User: The target is an SCO4402 family protein from the Brucella/Ochrobactrum group.

Target sequence: MINNDLKYPSMREELLRSLLELSDPEYQRNKWLPENSSNGVPESNLDYSVHFLFDDTSLSTSPEKCIGWFLKDECEAKLVFEVSQRLSDIFMKYGTELEDRDYIQLPEWVDVVRKAKFAYDAIK

Starting nanobody, numbered sequentially: QVQLVESGGGLVQPGGRLRLSCAASGFTLLFYIVQWYRQSPGTERELVAAISNVGDTTDYGDSVKGRFTISRDNAKTTVYLEMNSLKPEDTATYYCSASIRRRKYWGRGTQVTVSS

In silico complex, binder last:
Amino acid sequence: MINNDLKYPSMREELLRSLLELSDPEYQRNKWLPENSSNGVPESNLDYSVHFLFDDTSLSTSPEKCIGWFLKDECEAKLVFEVSQRLSDIFMKYGTELEDRDYIQLPEWVDVVRKAKFAYDAIK
Amino acid sequence: QVQLVESGGGLVQPGGRLRLSCAASGFTLLFYIVQWYRQSPGTERELVAAISNVGDTTDYGDSVKGRFTISRDNAKTTVYLEMNSLKPEDTATYYCSASIRRRKYWGRGTQVTVSS
């Protein structure tokens, strides 16, 4: 019902997929890494979430512009923005071009996972 | 969508200077690796200079080392190419590119012509 009032409900589904993947370290180890794939081709990677948050939407700069499109209110906007900021902190320190396995092993990665879980639970 | 905008091109005499700018319309270049390329008609596009998003590590094509400098502004919204001691062989369309996580964006280019 509430999702029927949003202009782009399919983008909300993409957001939820990104947040769920970012919130799940076991999924990341099993589905992002080629060494853990049966044919060496991972089912997903960090890039889908990075491009969704940083390139394809304004979520990392002006998340309030997505309210009414695929976010319901300021609370959801702030929670998603926090996820993007934890990623930004990592990118400022380590760059954007490490392998996925290297990012998920960083001590700061815990903060990405925690914020993604908070956002996912609020938006689902 | 990221859209890159180059500016600062023009006509200059040999030995002259130009400063090219590259900025993303409505977004920052903070997290992007930014490169300058150039291309003359009938030739392949050539890497001129690159700057990383970490520590501002730079690299240059052999033909421009010592003459060109790539840099970012303090706010990391704009990348510059300072071109000194310009030669006729530097005449080309100069393109800015920016990349993040295997995705690369290109500007439309700005013309630099070195001629008397």

Expert: Every structure and binding outcome here is a computational prediction, not a measurement.

User: What does N53H do to the binder?

Expert: Predicted affinity falls sharply. N53, in CDR2, only grazes target F91, G95 and T96. A rigid ring may fit poorly there, but the design has no reliable pose to confirm this.

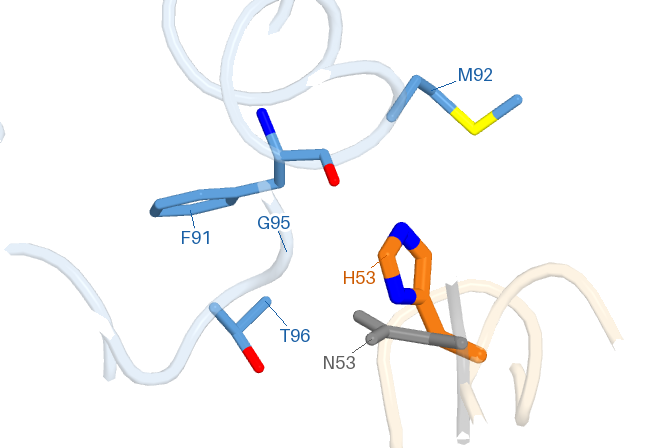
N53H laid onto the baseline pose near target F91, M92, G95 and T96, with the old side chain gray, the new orange and target residues blue. Here and below, any dashes link polar atoms that lie close in one sampled model; only those that persist from model to model count as bonds in the text.

User: What about L30E/I100N/Y105K?

Expert: It ranks far lower, with no dependable pose. In the baseline, CDR1's L30 rests on target M92, while in CDR3, I100 meets target V50 and T96 and Y105 hydrogen-bonds to target D55. Charged or polar replacements probably sacrifice packing, though their effects cannot be separated.

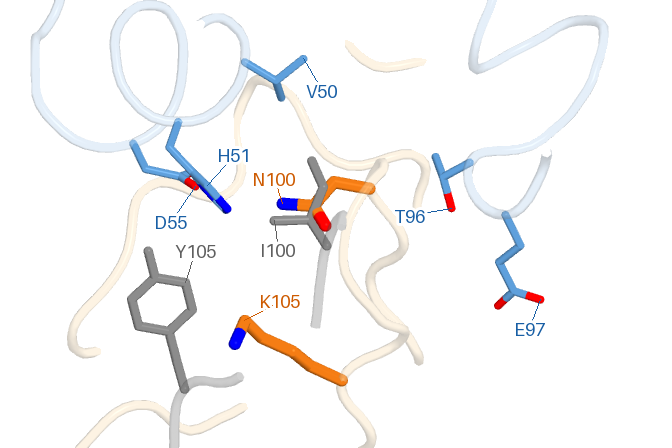
I100N and Y105K near target V50, D55 and T96.

User: And F31P?

Expert: Predicted binding is reduced. F31, in CDR1, nestles among target F54, S88, F91 and M92, a largely hydrophobic helical patch. Proline keeps only target F54, suggesting it is too short to fill the site. The binder shifts, bringing its I33 and S52 against target M92 in place of L30.

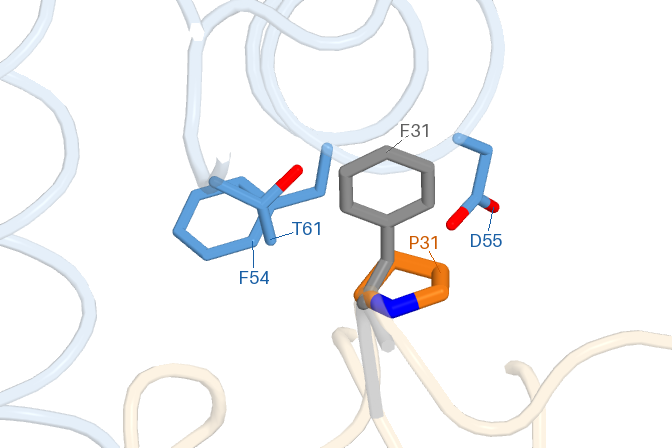
F31P near target F54, D55 and T61, with the old binder laid onto the new pose.

User: How does Y32R fare?

Expert: It comes out behind in the prediction. Y32, in CDR1, hydrogen-bonds to target D55. Arginine could in principle pair with that acid, but the pose becomes uncertain, so opposite charge alone seems insufficient.

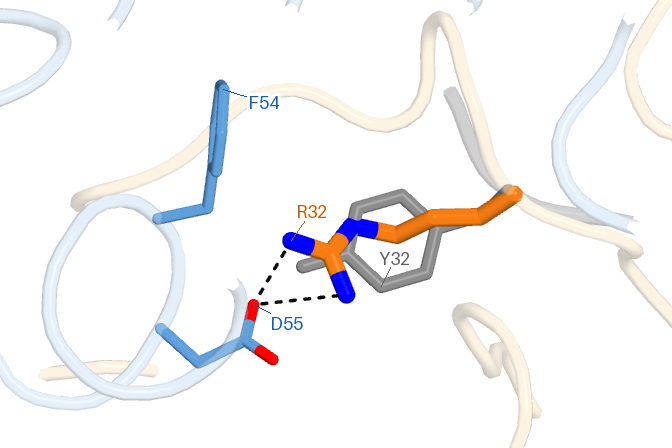
Y32R beside target F54 and D55.

User: What happens with F31Y/Y32R/V54P/R103K?

Expert: Predicted affinity decreases greatly, and no clear pose emerges. Besides repeating Y32R, this adds a hydroxyl at the hydrophobic patch, alters CDR2's contact with target G95, and replaces CDR3's R103, which forms salt bridges with target D55 and D56. No single change can be blamed.

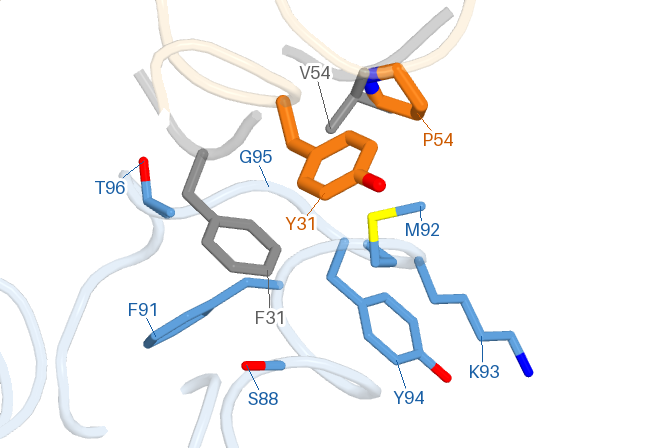
F31Y and V54P laid onto the baseline pose near target S88, F91, M92 and G95.

User: And Y32W/I100L/R101K?

Expert: This design ranks much lower and cannot be placed reliably. R101, in CDR3, forms salt bridges with target D47 and D100 and hydrogen-bonds to the backbone of target T96 and L98. Lysine keeps the charge but probably cannot reproduce that network; the other changes may also contribute.

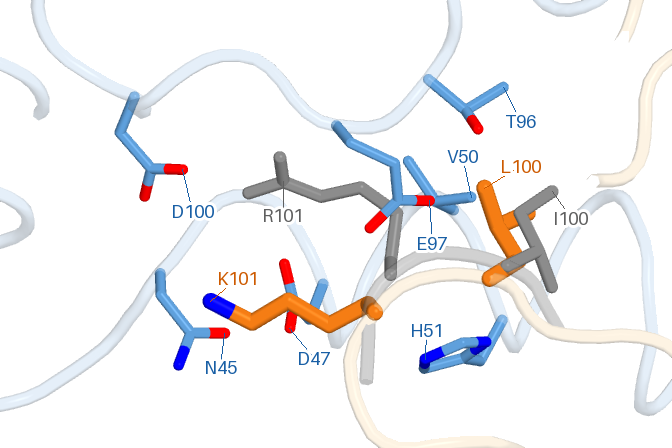
R101K and I100L laid onto the baseline pose near target D47, V50, T96 and D100.

User: What about F27L/I33R/N53T/R101G?

Expert: Predicted binding is greatly reduced, leaving the pose unresolved. Glycine removes the side chain behind R101's network, a plausible cause. However, I33's packing against target E97 and the light contacts of binder F27 and N53 are also at stake.

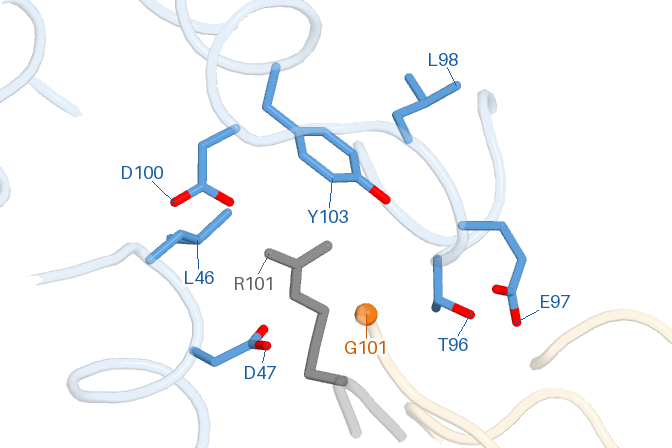
R101G near target D47, T96, L98 and D100.

User: What does I100T do?

Expert: Predicted affinity falls steeply, with no trustworthy pose. Threonine branches like isoleucine but is smaller and polar, so the contact with target V50 and T96 appears to need more hydrocarbon.

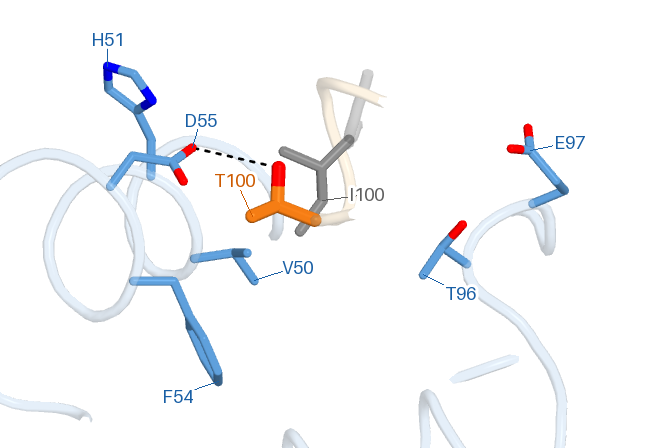
I100T near target V50, F54 and T96.

User: And F31L?

Expert: Predicted affinity increases, making this the baseline. Leucine retains the contacts with target F54, S88, F91 and M92, and binder N53 gains a hydrogen bond to the backbone of target F91. A smaller hydrophobic side chain may let the neighboring loop settle better.

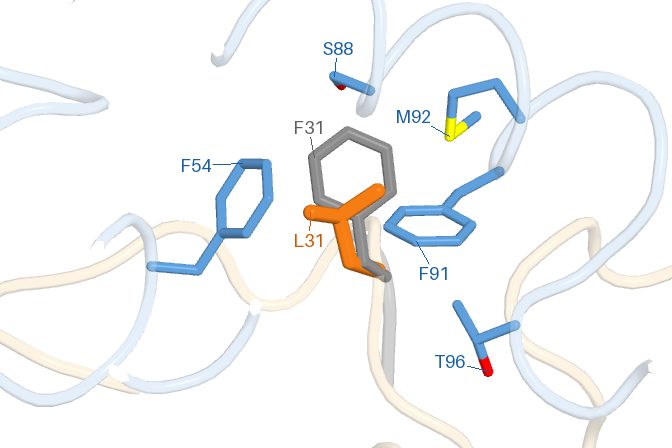
F31L among target F54, S88, F91 and M92.

User: How about T28I/Y32F/V34M/R102K?

Expert: It ranks higher, and all four changes join the baseline. In CDR1, I28 gains packing against target F54, F32 rests on target D55 without tyrosine's hydrogen bond, and position 34 still makes no lasting contact. In CDR3, K102 gives up arginine's salt bridge to target D47. Added packing may outweigh the lost polar bonds, but no change is isolated.

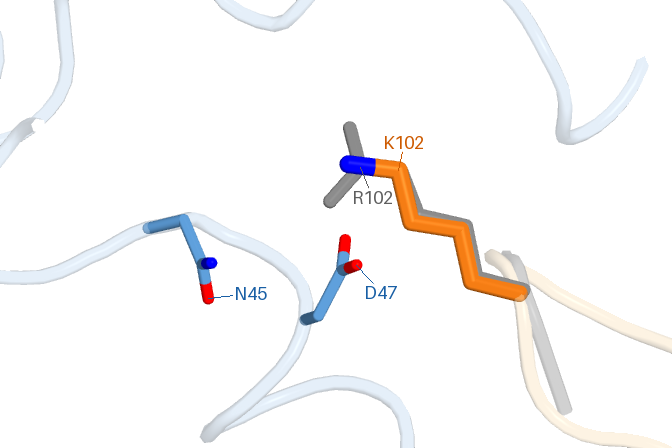
R102K near target N45 and D47.

User: What does I100L do alone?

Expert: Predicted affinity decreases. Leucine still meets target V50 and T96 and adds target H51, but binder L31 loses target S88, V54 loses target G95, and R101 loses its backbone hydrogen bond to target E97. Despite a new hydrogen bond from binder N53 to target T96, the different branching seems to disturb the fit.

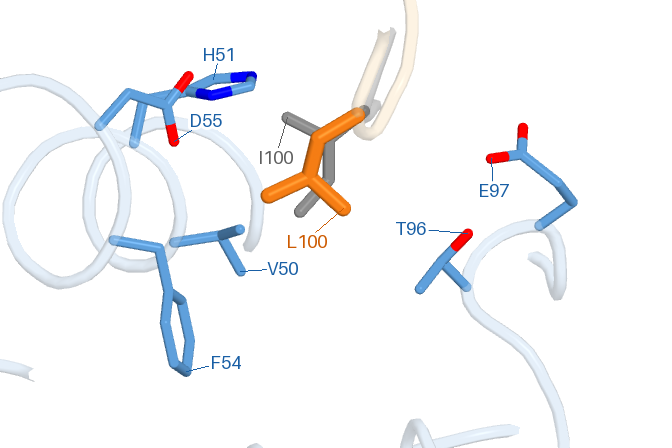
I100L near target V50, H51 and T96.

User: And F27L/L31R/I100P/K102R?

Expert: It comes out far behind in the prediction, without a credible pose. L31R brings charge to the hydrophobic patch, and I100P constrains the backbone beside binder R101. Either could hurt, though the accompanying changes cloud the cause.

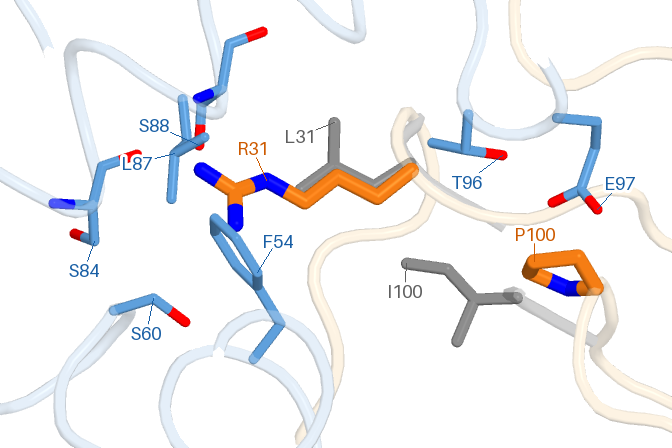
I100P and L31R laid onto the baseline pose near target F54, S88 and T96.

User: What about F32Y/I33K/N53S/I100N?

Expert: Predicted binding is strongly reduced, and the binder's placement is uncertain. I100N puts a polar group where isoleucine meets target V50, echoing I100T. That may explain it, although the other changes, including lysine beside target E97, could matter.

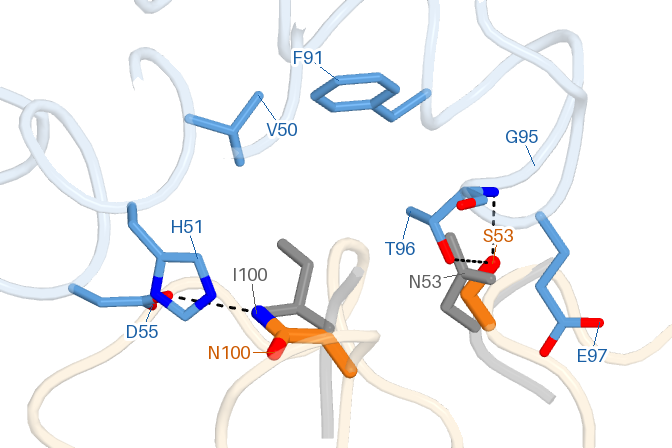
I100N and N53S near target V50, F91, G95 and T96.

User: How does V54P fare alone?

Expert: Predicted affinity rises, so the baseline takes P54. Valine packs against target G95, whereas proline only brushes target M92 through G95. These contacts do not explain the gain; proline may stiffen CDR2 in a useful shape.

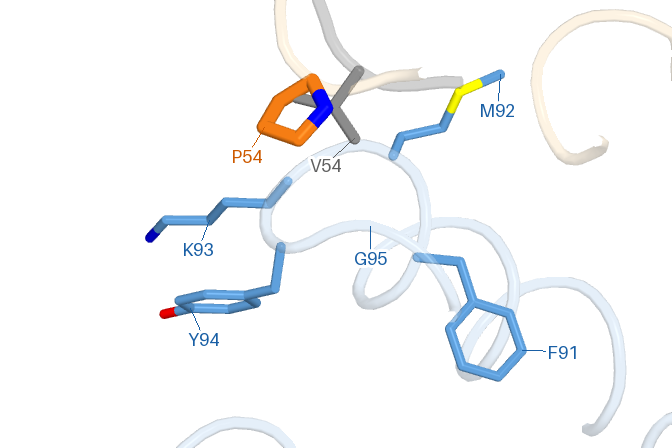
V54P beside target M92, K93, Y94 and G95.

User: And R101H?

Expert: The design ranks far lower and lacks a reliable pose. Histidine is shorter and mostly neutral, so it probably cannot bridge target D47 and D100 while reaching the target backbone as arginine does.

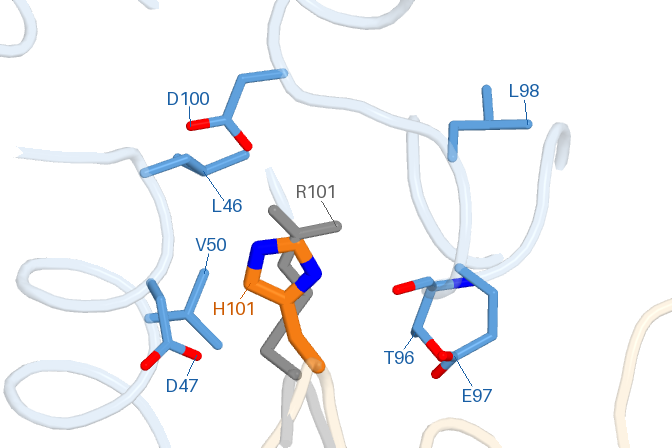
R101H near target D47, T96, L98 and D100.

User: What happens with Y105A?

Expert: Predicted affinity decreases sharply. Tyrosine both packs against and hydrogen-bonds to target D55; alanine does neither. The pose shifts, and binder V2 and F32 also lose target D55, suggesting that Y105 steadies this side of the interface.

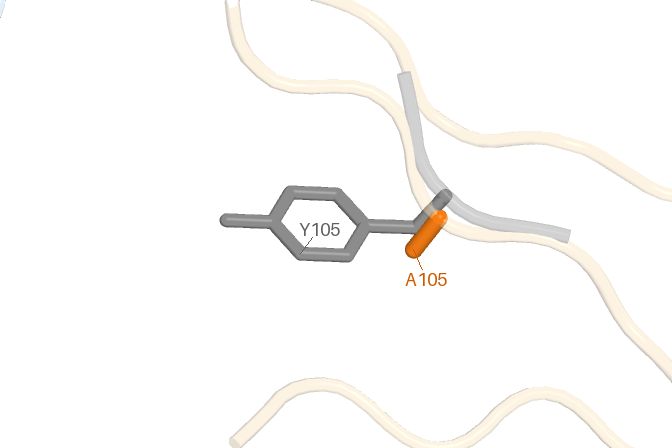
Y105A, with the old binder laid onto the new pose.

User: What about G26L/L31I/N53Q?

Expert: Predicted binding is improved, and this becomes the baseline. L26 makes no stable contact, I31 keeps target F54, S88 and M92 but loses F91, and the longer Q53 packs against target M92. Binder F27 now lies against target F54, S60 and T61, while binder V2, I28 and L30 lose contacts. This repacking may underlie the gain, which belongs to the changes jointly.

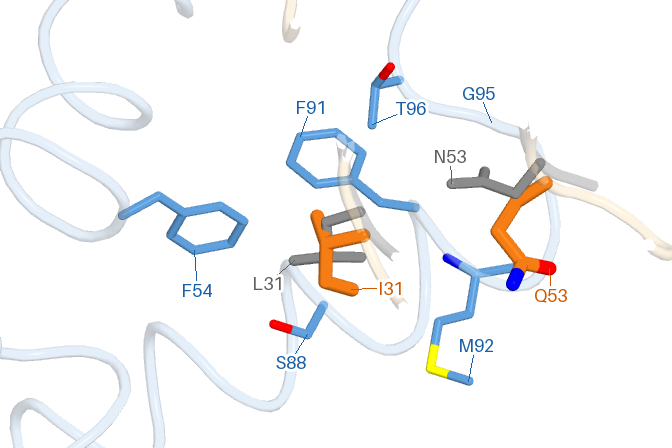
L31I and N53Q near target F54, S88, F91 and M92.

User: And F32N/I100Y/R101K/K102F?

Expert: Predicted affinity falls a long way, with no convincing pose. The design replaces F32's ring against target D55, enlarges binder position 100 and removes R101's guanidinium group. Those seem likelier causes than losing K102, which only skims target D47.

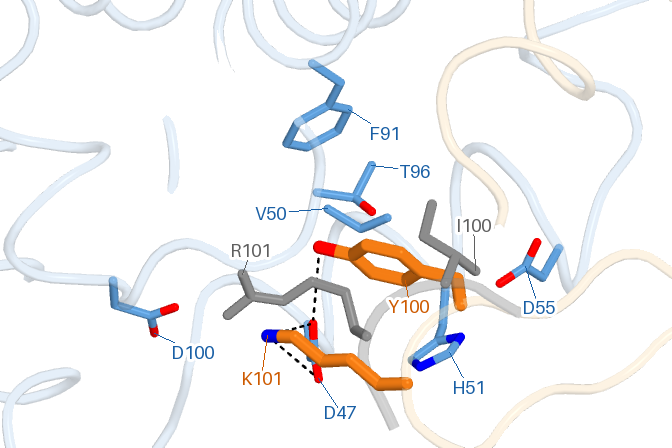
R101K and I100Y near target D47, V50, T96 and D100.

User: What does K102N do?

Expert: Predicted binding is essentially unchanged, so the baseline keeps K102. Asparagine trades a glancing contact with target D47 for a hydrogen bond to target H51, which binder R101 now also touches. Extra contacts do not necessarily raise a design's rank.

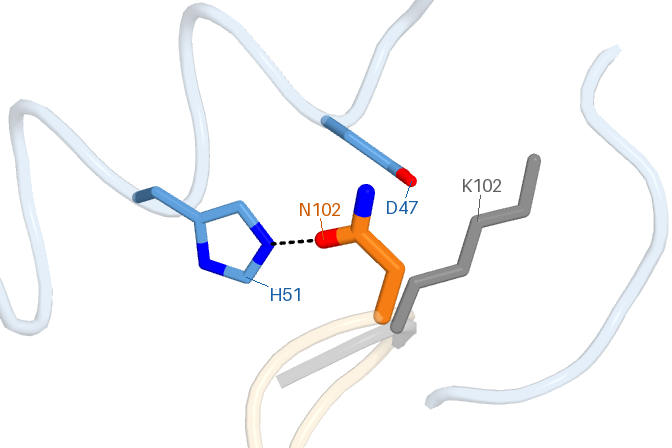
K102N beside target D47 and H51.

User: Which design is best overall?

Expert: The design carrying G26L/T28I/F31I/Y32F/V34M/N53Q/V54P/R102K ranks far higher than the start and has a confidently predicted interface.

Its sequence: QVQLVESGGGLVQPGGRLRLSCAASLFILLIFIMQWYRQSPGTERELVAAISQPGDTTDYGDSVKGRFTISRDNAKTTVYLEMNSLKPEDTATYYCSASIRKRKYWGRGTQVTVSS

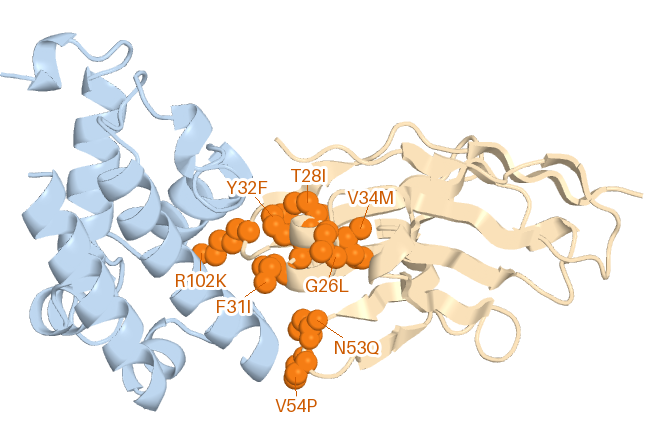
The final complex, with the target pale blue, the binder pale orange and side chains that differ from the start as orange spheres.

User: What does this target want from a binder?

Expert: The predictions favor a CDR3 that meets the target's acids: R101 for target D47 and D100, and Y105 for target D55. R103 also pairs with target D55 and D56, though it is never changed alone. At binder position 100, isoleucine suits target V50, F54 and T96, and even leucine ranks lower.

In CDR1, they favor a medium aliphatic side chain at 31 against target F54, S88 and M92, with F27, F32 and I33 supplying further packing in the best design. In CDR2, proline is favored at 54 and glutamine is accommodated at 53. Binder position 102 accepts lysine or asparagine.

They disfavor replacing R101, truncating Y105, or giving the binder a polar residue at 100, proline at 31, arginine at 32 or histidine at 53.